The target, a DNA endonuclease I-HmuI-like NUMOD-like domain-containing protein from Aeromonas: MSIVQDVAAWVHARPDGAISADVAAAFSLSTTRASMVIGSIQREPRFSTRLEYAQGMDAAGRAITVRRIYVDTVAPSQWECKPVLGTYCRDNRTVRFDSIRQASLVGGFIGDCIRRCLRGEQKHHRGYRWVAAATEQNS

The starting design, a 78-residue minibinder: MRRHRPLSPREQRVAHQGYDLLFGGSPREQRRFVRRMARDPANRAFLIEFLQSFLNQPGELDPEARAHFRELRRELAQ

This is the structural model for those sequences.
Amino acid sequence: MSIVQDVAAWVHARPDGAISADVAAAFSLSTTRASMVIGSIQREPRFSTRLEYAQGMDAAGRAITVRRIYVDTVAPSQWECKPVLGTYCRDNRTVRFDSIRQASLVGGFIGDCIRRCLRGEQKHHRGYRWVAAATEQNS
Amino acid sequence: MRRHRPLSPREQRVAHQGYDLLFGGSPREQRRFVRRMARDPANRAFLIEFLQSFLNQPGELDPEARAHFRELRRELAQ
Repeated sequence: MSIVQDVAAWVHARPDGAISADVAAAFSLSTTRASMVIGSIQREPRFSTRLEYAQGMDAAGRAITVRRIYVDTVAPSQWECKPVLGTYCRDNRTVRFDSIRQASLVGGFIGDCIRRCLRGEQKHHRGYRWVAAATEQNS
Repeated sequence: MRRHRPLSPREQRVAHQGYDLLFGGSPREQRRFVRRMARDPANRAFLIEFLQSFLNQPGELDPEARAHFRELRRELAQ
């Protein structure tokens, strides 16, 4: 089960939602990676989320901006592992993965950035243009 | 001490894009984002404070991300 699904379910169970530090502590992640996971949850269509942004002060009186996420609905995963094709912008070389999950595990790409490319919300990820690989049958 | 204020709708959009791209985008996408924001002085000032808030907190960023955020802030300050 993916870390994004696990964290989304955990946040869903929290009346006060979560900030990056909460997720980092609960899942033994760096705060940077926890922030990436929260972004992934927000971008996933299967989760209904709300984000709150507030500006407070740190101990030294300097302004800080905090993002808090609430997960209102966690649908079961409806995503099939669909193949994806990345085309490198500089030389048009291509990489193909059987799924976004494989692109993450083997290729080192961020799966939610690939999804954003596929939805047209982002033009490129790591220098590649991403499209769904054709549903035609390649072996 | 609840000495905070809600962000304006514009500030919320910048914070939303900032969180999304600074933690989810490539370094190239991140530089493009900060250059775009720098065109508007209010967005530029807000984003400088936004980046600085992470830099001020120990342990908030991995060392590589911390170095990169310093670079982005330096570019905004030019």

The target site had a strand region, including Tyr53, Gln55 and Arg62 to Arg67, and a helical region, including Thr31, Thr32, Ser35, Met36 and Arg43. The binder's N-terminal loop and helix 3 lay against the strands, the loop after helix 3 met the helical region, and helix 1 spanned both. Nothing here was measured: all structures and outcomes came from computational prediction. Each mutant was made from, and compared with, the best design so far, called the baseline.

H4E replaced an N-terminal loop histidine that rested on target Ala54 and Gly56. The predicted binding verdict was steady, and the baseline stayed. Binder Glu4 touched target Ala54 and Val66 and formed a salt bridge with target Arg68, which perhaps only repaid the cost of stripping water from the charges.

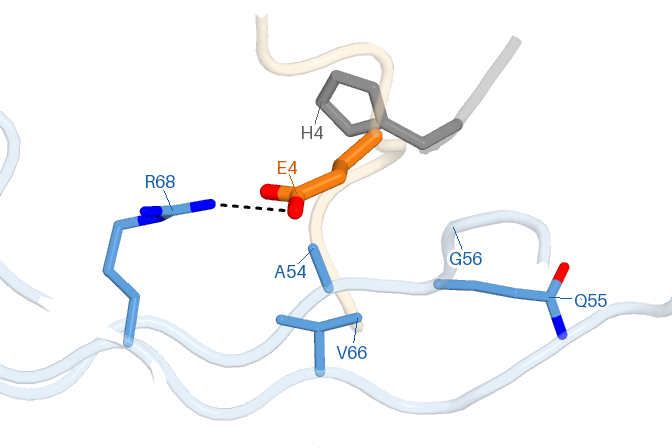
H4E, with the old binder laid onto the new pose: old side chain gray, new one orange, and target Ala54, Gln55, Gly56, Val66 and Arg68 blue. Throughout, dashed lines are the polar contacts of just the one model drawn; the text follows the consensus of the predictions, so the two can differ.

N56L and E60D changed a helix 3 asparagine lying against target Arg62 and a loop glutamate against target Thr31. The variant showed essentially unchanged predicted binding and was set aside. Binder Leu56 kept the same partner, and binder Asp60 met target Thr31 through a backbone hydrogen bond, which needs no particular side chain.

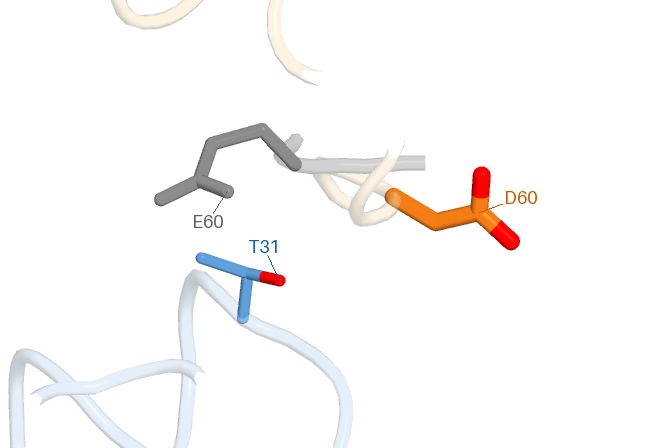
E60D beside target Thr31.

H4L and A65V altered the histidine on target Ala54 and Gly56 and a helix 4 alanine with no lasting contact. The pair was predicted to stabilize the complex and became the baseline. Binder Leu4 packed against target Ala54 and Gln55, while binder Val65 grazed target Thr32. Binder Leu7 and Asn56 gained hydrogen bonds to the target backbone at Tyr53 and Ala63, respectively. Leucine may have seated the loop better, though neither mutation was tested alone.

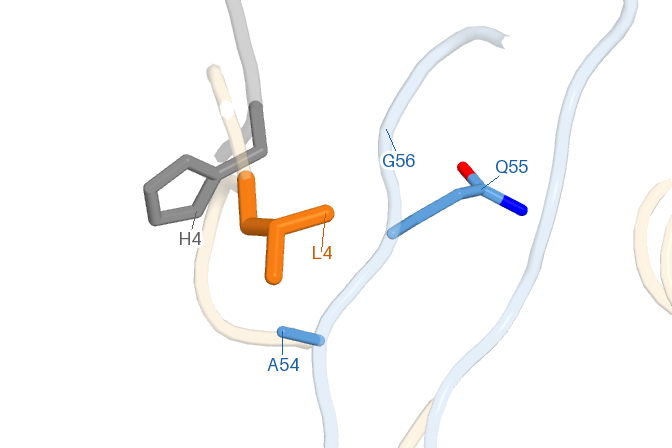
H4L beside target Ala54, Gln55 and Gly56.

D20P and F50L replaced the helix 1 aspartate salt-bridged to target Arg43 and the helix 3 phenylalanine on target Thr65. Computed binding held steady, and neither was kept. Binder Pro20 leaned on target Gln42 and Arg43, and the leucine still reached target Thr65. The salt bridge therefore seemed dispensable in this setting.

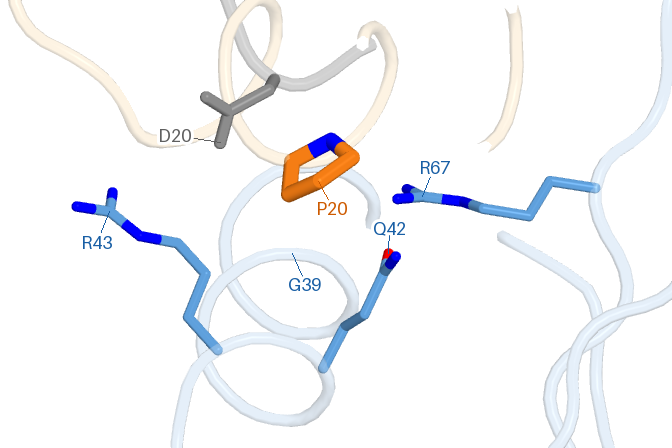
D20P with target Gly39, Gln42, Arg43 and Arg67.

L61S changed a loop leucine that only brushed target Thr32. The mutant showed poorer predicted binding. The serine made no lasting contact, and binder Asp62 lost its backbone hydrogen bond to target Thr32, suggesting that leucine's bulk had helped position the loop.

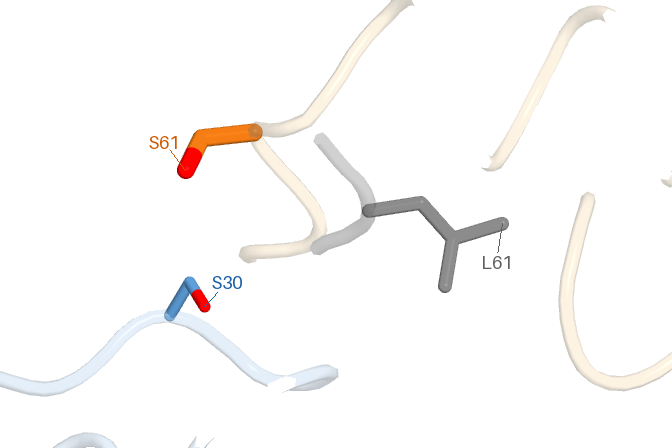
L61S near target Ser30, with the old binder laid onto the new pose.

R5W, E49D and L61F replaced a loop arginine hydrogen-bonded to target Gln55, a helix 3 glutamate grazing target Ala63, and the leucine near target Thr32. Together they destabilized the modelled complex. Binder Trp5 kept the backbone bond to target Gln55 but lost the side-chain one, and binder Asp49 only skimmed that glutamine. Binder Phe61 pressed on target Thr32, yet binder Asp62 again lost its bond there. Either missing bond could have mattered.

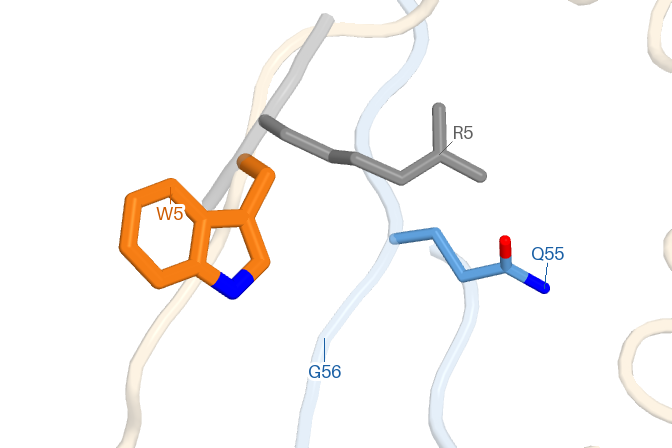
R5W beside target Gln55 and Gly56.

F50T put a small polar residue in place of the ring on target Thr65. Predicted binding worsened. Binder Thr50 and Ser53 both gained hydrogen bonds to target Thr65, but those to target Ala63 and Thr32 disappeared. A larger nonpolar side chain probably supported the binder's fit better.

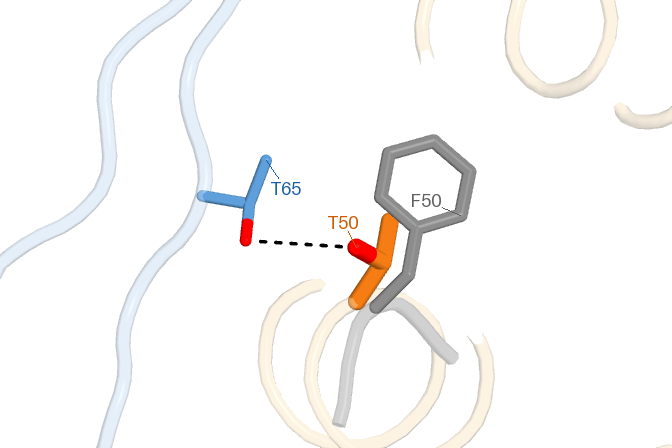
F50T beside target Thr65.

L4F, D20I, F23Y and F46V changed the leucine on target Ala54 and Gln55, the aspartate paired with target Arg43, a helix 1 ring on target Thr32 and Ser35, and a helix 3 ring grazing target Gln55. This variant showed far poorer predicted binding. It could not be placed reliably on the target, so no contacts could identify the cause.

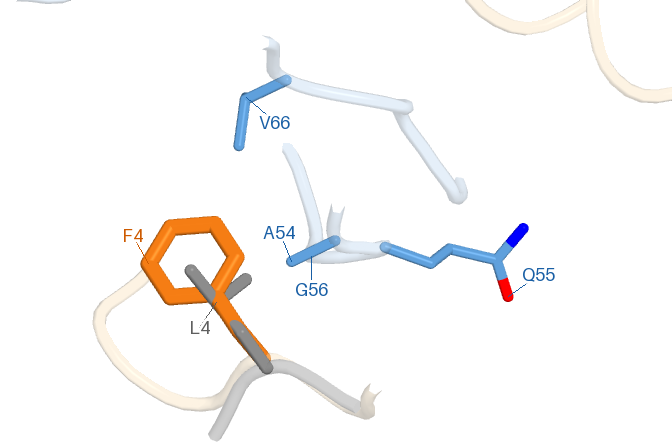
L4F with target Ala54, Gln55, Gly56 and Val66.

E60R reversed the charge of a loop residue whose backbone bonded to that of target Thr31. It was predicted to stabilize the complex and joined the baseline. Binder Arg60 lay against target Thr31 and hydrogen-bonded with target Thr31, Thr32 and Ser35. Arginine's reach and hydrogen-bond donors likely suited this hydroxyl-rich patch.

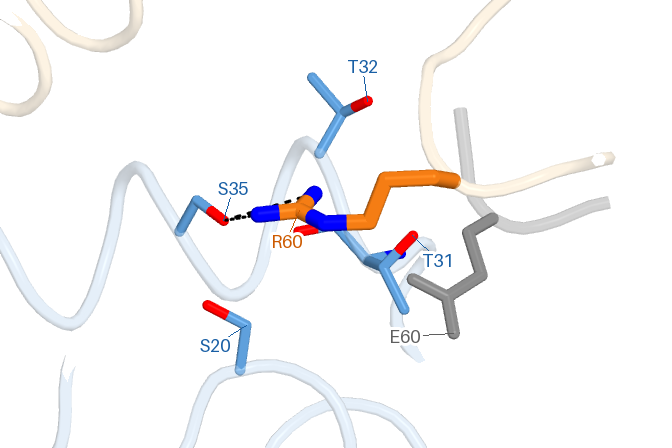
E60R with target Ser20, Thr31, Thr32 and Ser35.

Y19F removed the hydroxyl from a helix 1 tyrosine that touched target Tyr53 and Arg67 and bonded to the target backbone at Thr65 and Arg67. The computed verdict was steady binding, leaving the baseline in place. Binder Phe19 nestled against target Tyr53, Thr65, Val66 and Arg67, so the ring apparently mattered more than the hydroxyl.

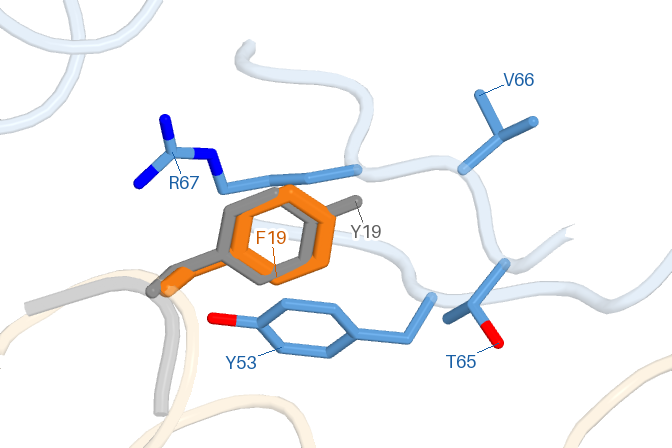
Y19F with target Tyr53, Thr65, Val66 and Arg67.

L4H, R5M and L7V altered the loop running along target Tyr53 to Gly56, while F23H replaced the ring on target Thr32, Ser35 and Met36. The mutant showed much poorer predicted binding, with no dependable pose. Losing hydrophobic bulk at both regions was a plausible cause, but the mutations could not be separated.

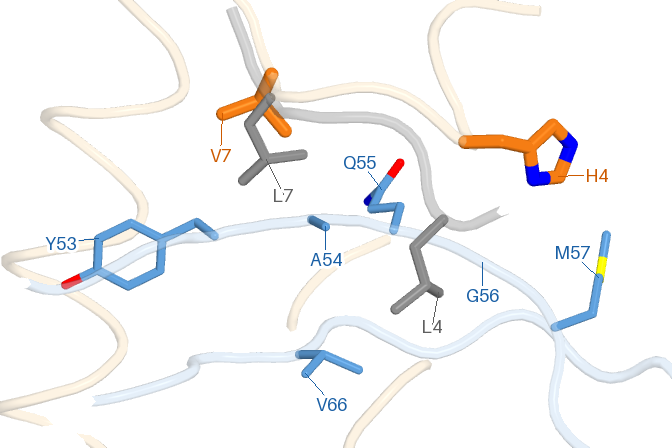
L4H and L7V along target Tyr53 to Met57, with the variant laid onto the earlier design's pose.

Y19E and N56W replaced the tyrosine against target Tyr53 and Arg67 and the asparagine bonded to target Arg62 and Ala63. They greatly destabilized the modelled complex, leaving its arrangement uncertain. A charge in the ring's place may have been costly, or tryptophan may not have fitted.

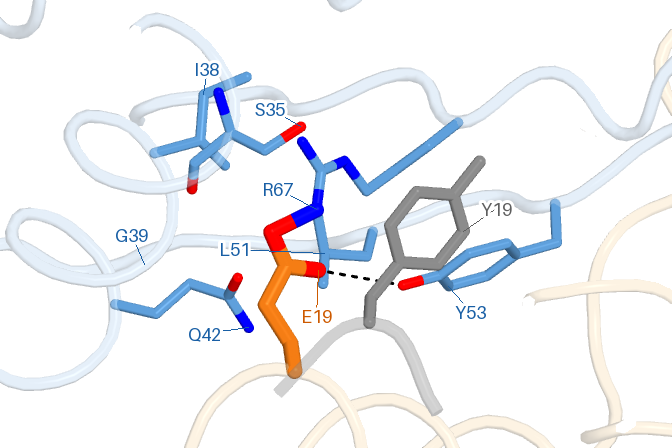
Y19E with target residues including Gln42, Leu51, Tyr53 and Arg67.

L4F, Q12S, D20E and R60L changed the leucine on target Ala54 to Gly56, a helix 1 glutamine grazing target Tyr53, the partner of target Arg43, and the arginine at the hydroxyl-rich patch. Predicted binding worsened sharply. Binder Phe4 extended to target Ile64 and Val66, binder Ser12 touched target Tyr53, and the salt bridge survived. Binder Leu60, however, merely rested on target Thr31, making the lost hydrogen bonds the likeliest cause.

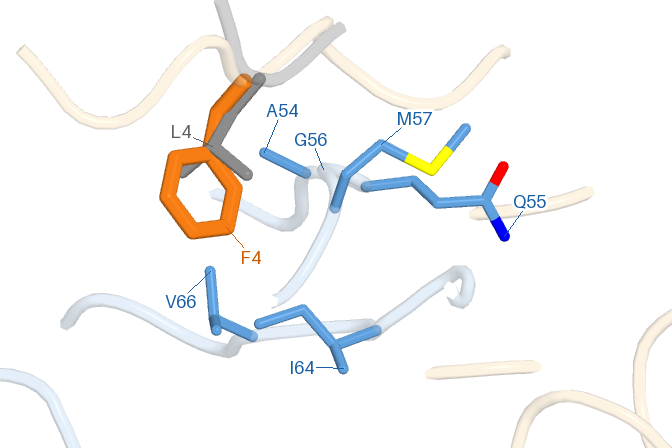
L4F with target Ala54 to Met57, Ile64 and Val66.

D20E, N56D and G59A altered the partner of target Arg43, the asparagine bonded to target Arg62 and Ala63, and a loop glycine brushing target Thr31. The variant showed poorer computed binding. Binder Glu20 and Asp56 formed salt bridges with target Arg43 and Arg62, respectively, and the alanine stayed marginal. Hydrogen bonds to the target backbone at Thr31, Ala63 and Arg67 were lost, possibly outweighing the added charge pair.

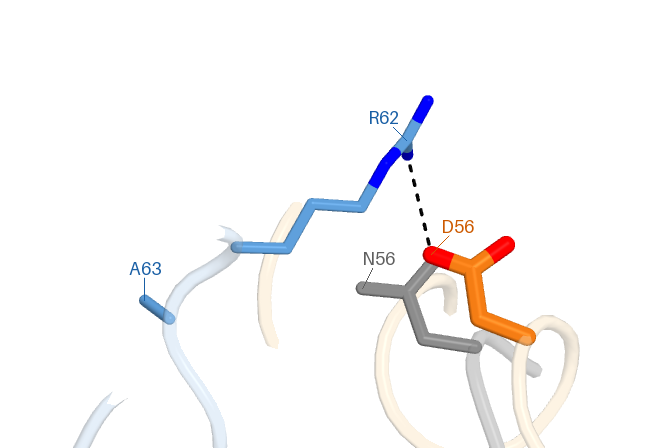
N56D beside target Arg62 and Ala63.

R3N, Y19F, R73L and A77R changed a loop arginine grazing target Gln55, the tyrosine on target Tyr53 and Arg67, and two helix 4 residues off the interface. The set was predicted to stabilize the complex and became the baseline. Binder Asn3 reached target Met57, binder Phe19 packed as it had in the single mutant, and the helix 4 pair stayed uninvolved. Since Y19F alone had been neutral, the gain probably required at least one of the others.

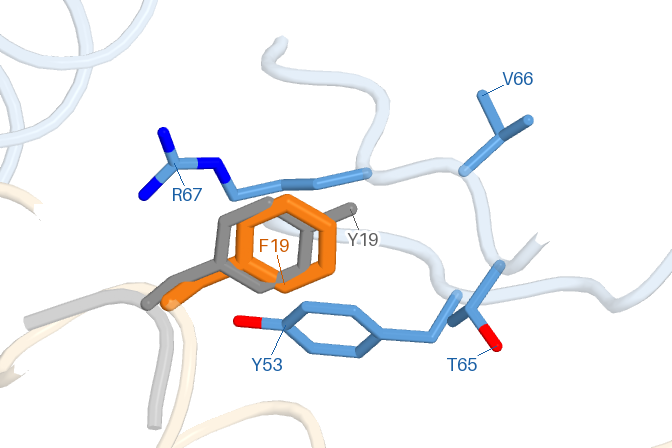
Y19F among target Tyr53, Thr65, Val66 and Arg67.

R36E and F54L, in helices 2 and 3, replaced residues without lasting target contacts. The predicted verdict was worse binding. Neither new residue engaged the target, although binder Arg60 lost a backbone hydrogen bond to target Thr31. The effect was presumably indirect.

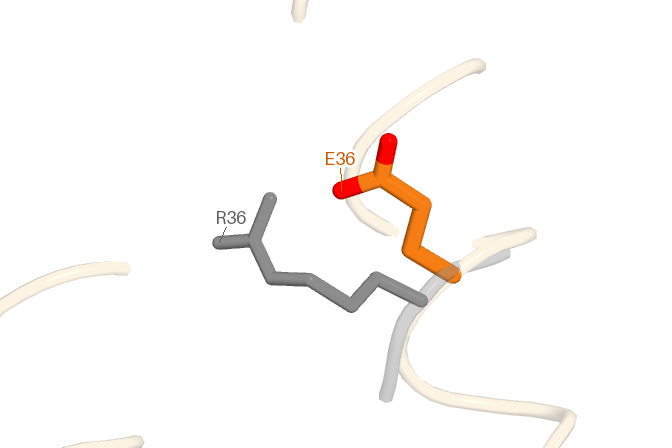
R36E, with no target residue close enough to draw.

E11Q, Q12T and F50I changed a helix 1 glutamate off the interface, the glutamine grazing target Tyr53, and the ring on target Thr65. They stabilized the modelled complex and were kept. Binder Gln11 made no lasting contact, and binder Thr12 and Ile50 only brushed the target, but binder Glu49 gained a hydrogen bond to target Gln55. The mutated residues' own contacts did not explain the gain.

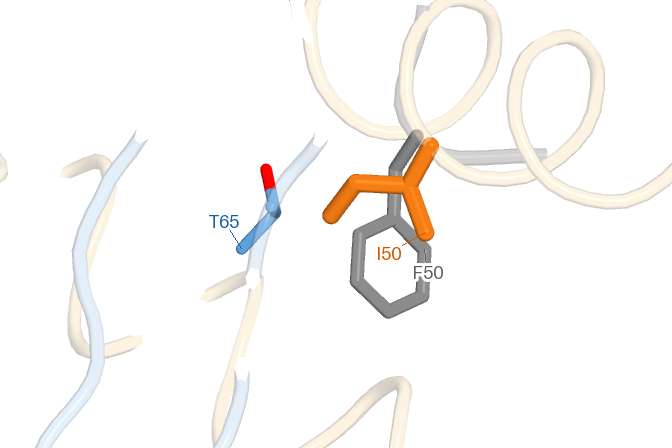
F50I beside target Thr65.

That mutant was the best overall, with far better predicted binding than the start and a confidently modelled interface. It carried R3N, H4L, E11Q, Q12T, Y19F, F50I, E60R, A65V, R73L and A77R.

The final sequence: MRNLRPLSPRQTRVAHQGFDLLFGGSPREQRRFVRRMARDPANRAFLIEILQSFLNQPGRLDPEVRAHFRELLRELRQ

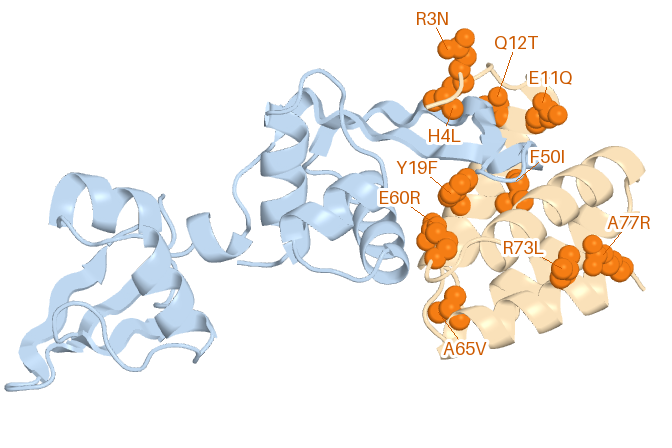
The final complex, with the target pale blue, the binder pale orange and side chains that differ from the start as orange spheres.

Along the strands, the predictions favored a binder loop paired with the backbone of target Gln55 through binder Arg5, with leucines at positions 4 and 7. Binder Leu7, Ala15, His16 and an aromatic ring at 19 gathered around target Tyr53, and the ring needed no hydroxyl. Binder Glu49 bonded to target Gln55 and binder Asn56 lay on target Arg62, while binder position 50 accepted sizeable nonpolar residues but fared worse with threonine.

At the helical region, the clearest predicted preference was arginine at binder position 60, bonding to target Thr31, Thr32 and Ser35. Binder Leu61 appeared to help hold binder Asp62 against target Thr32, and binder Phe23 covered target Ser35 and Met36. The predictions argued against disturbing the binder's 60 to 62 loop and, less certainly because other mutations came along, against a charge at 19 or a more polar ring at 23. Mutants with extra salt bridges brought no predicted gain.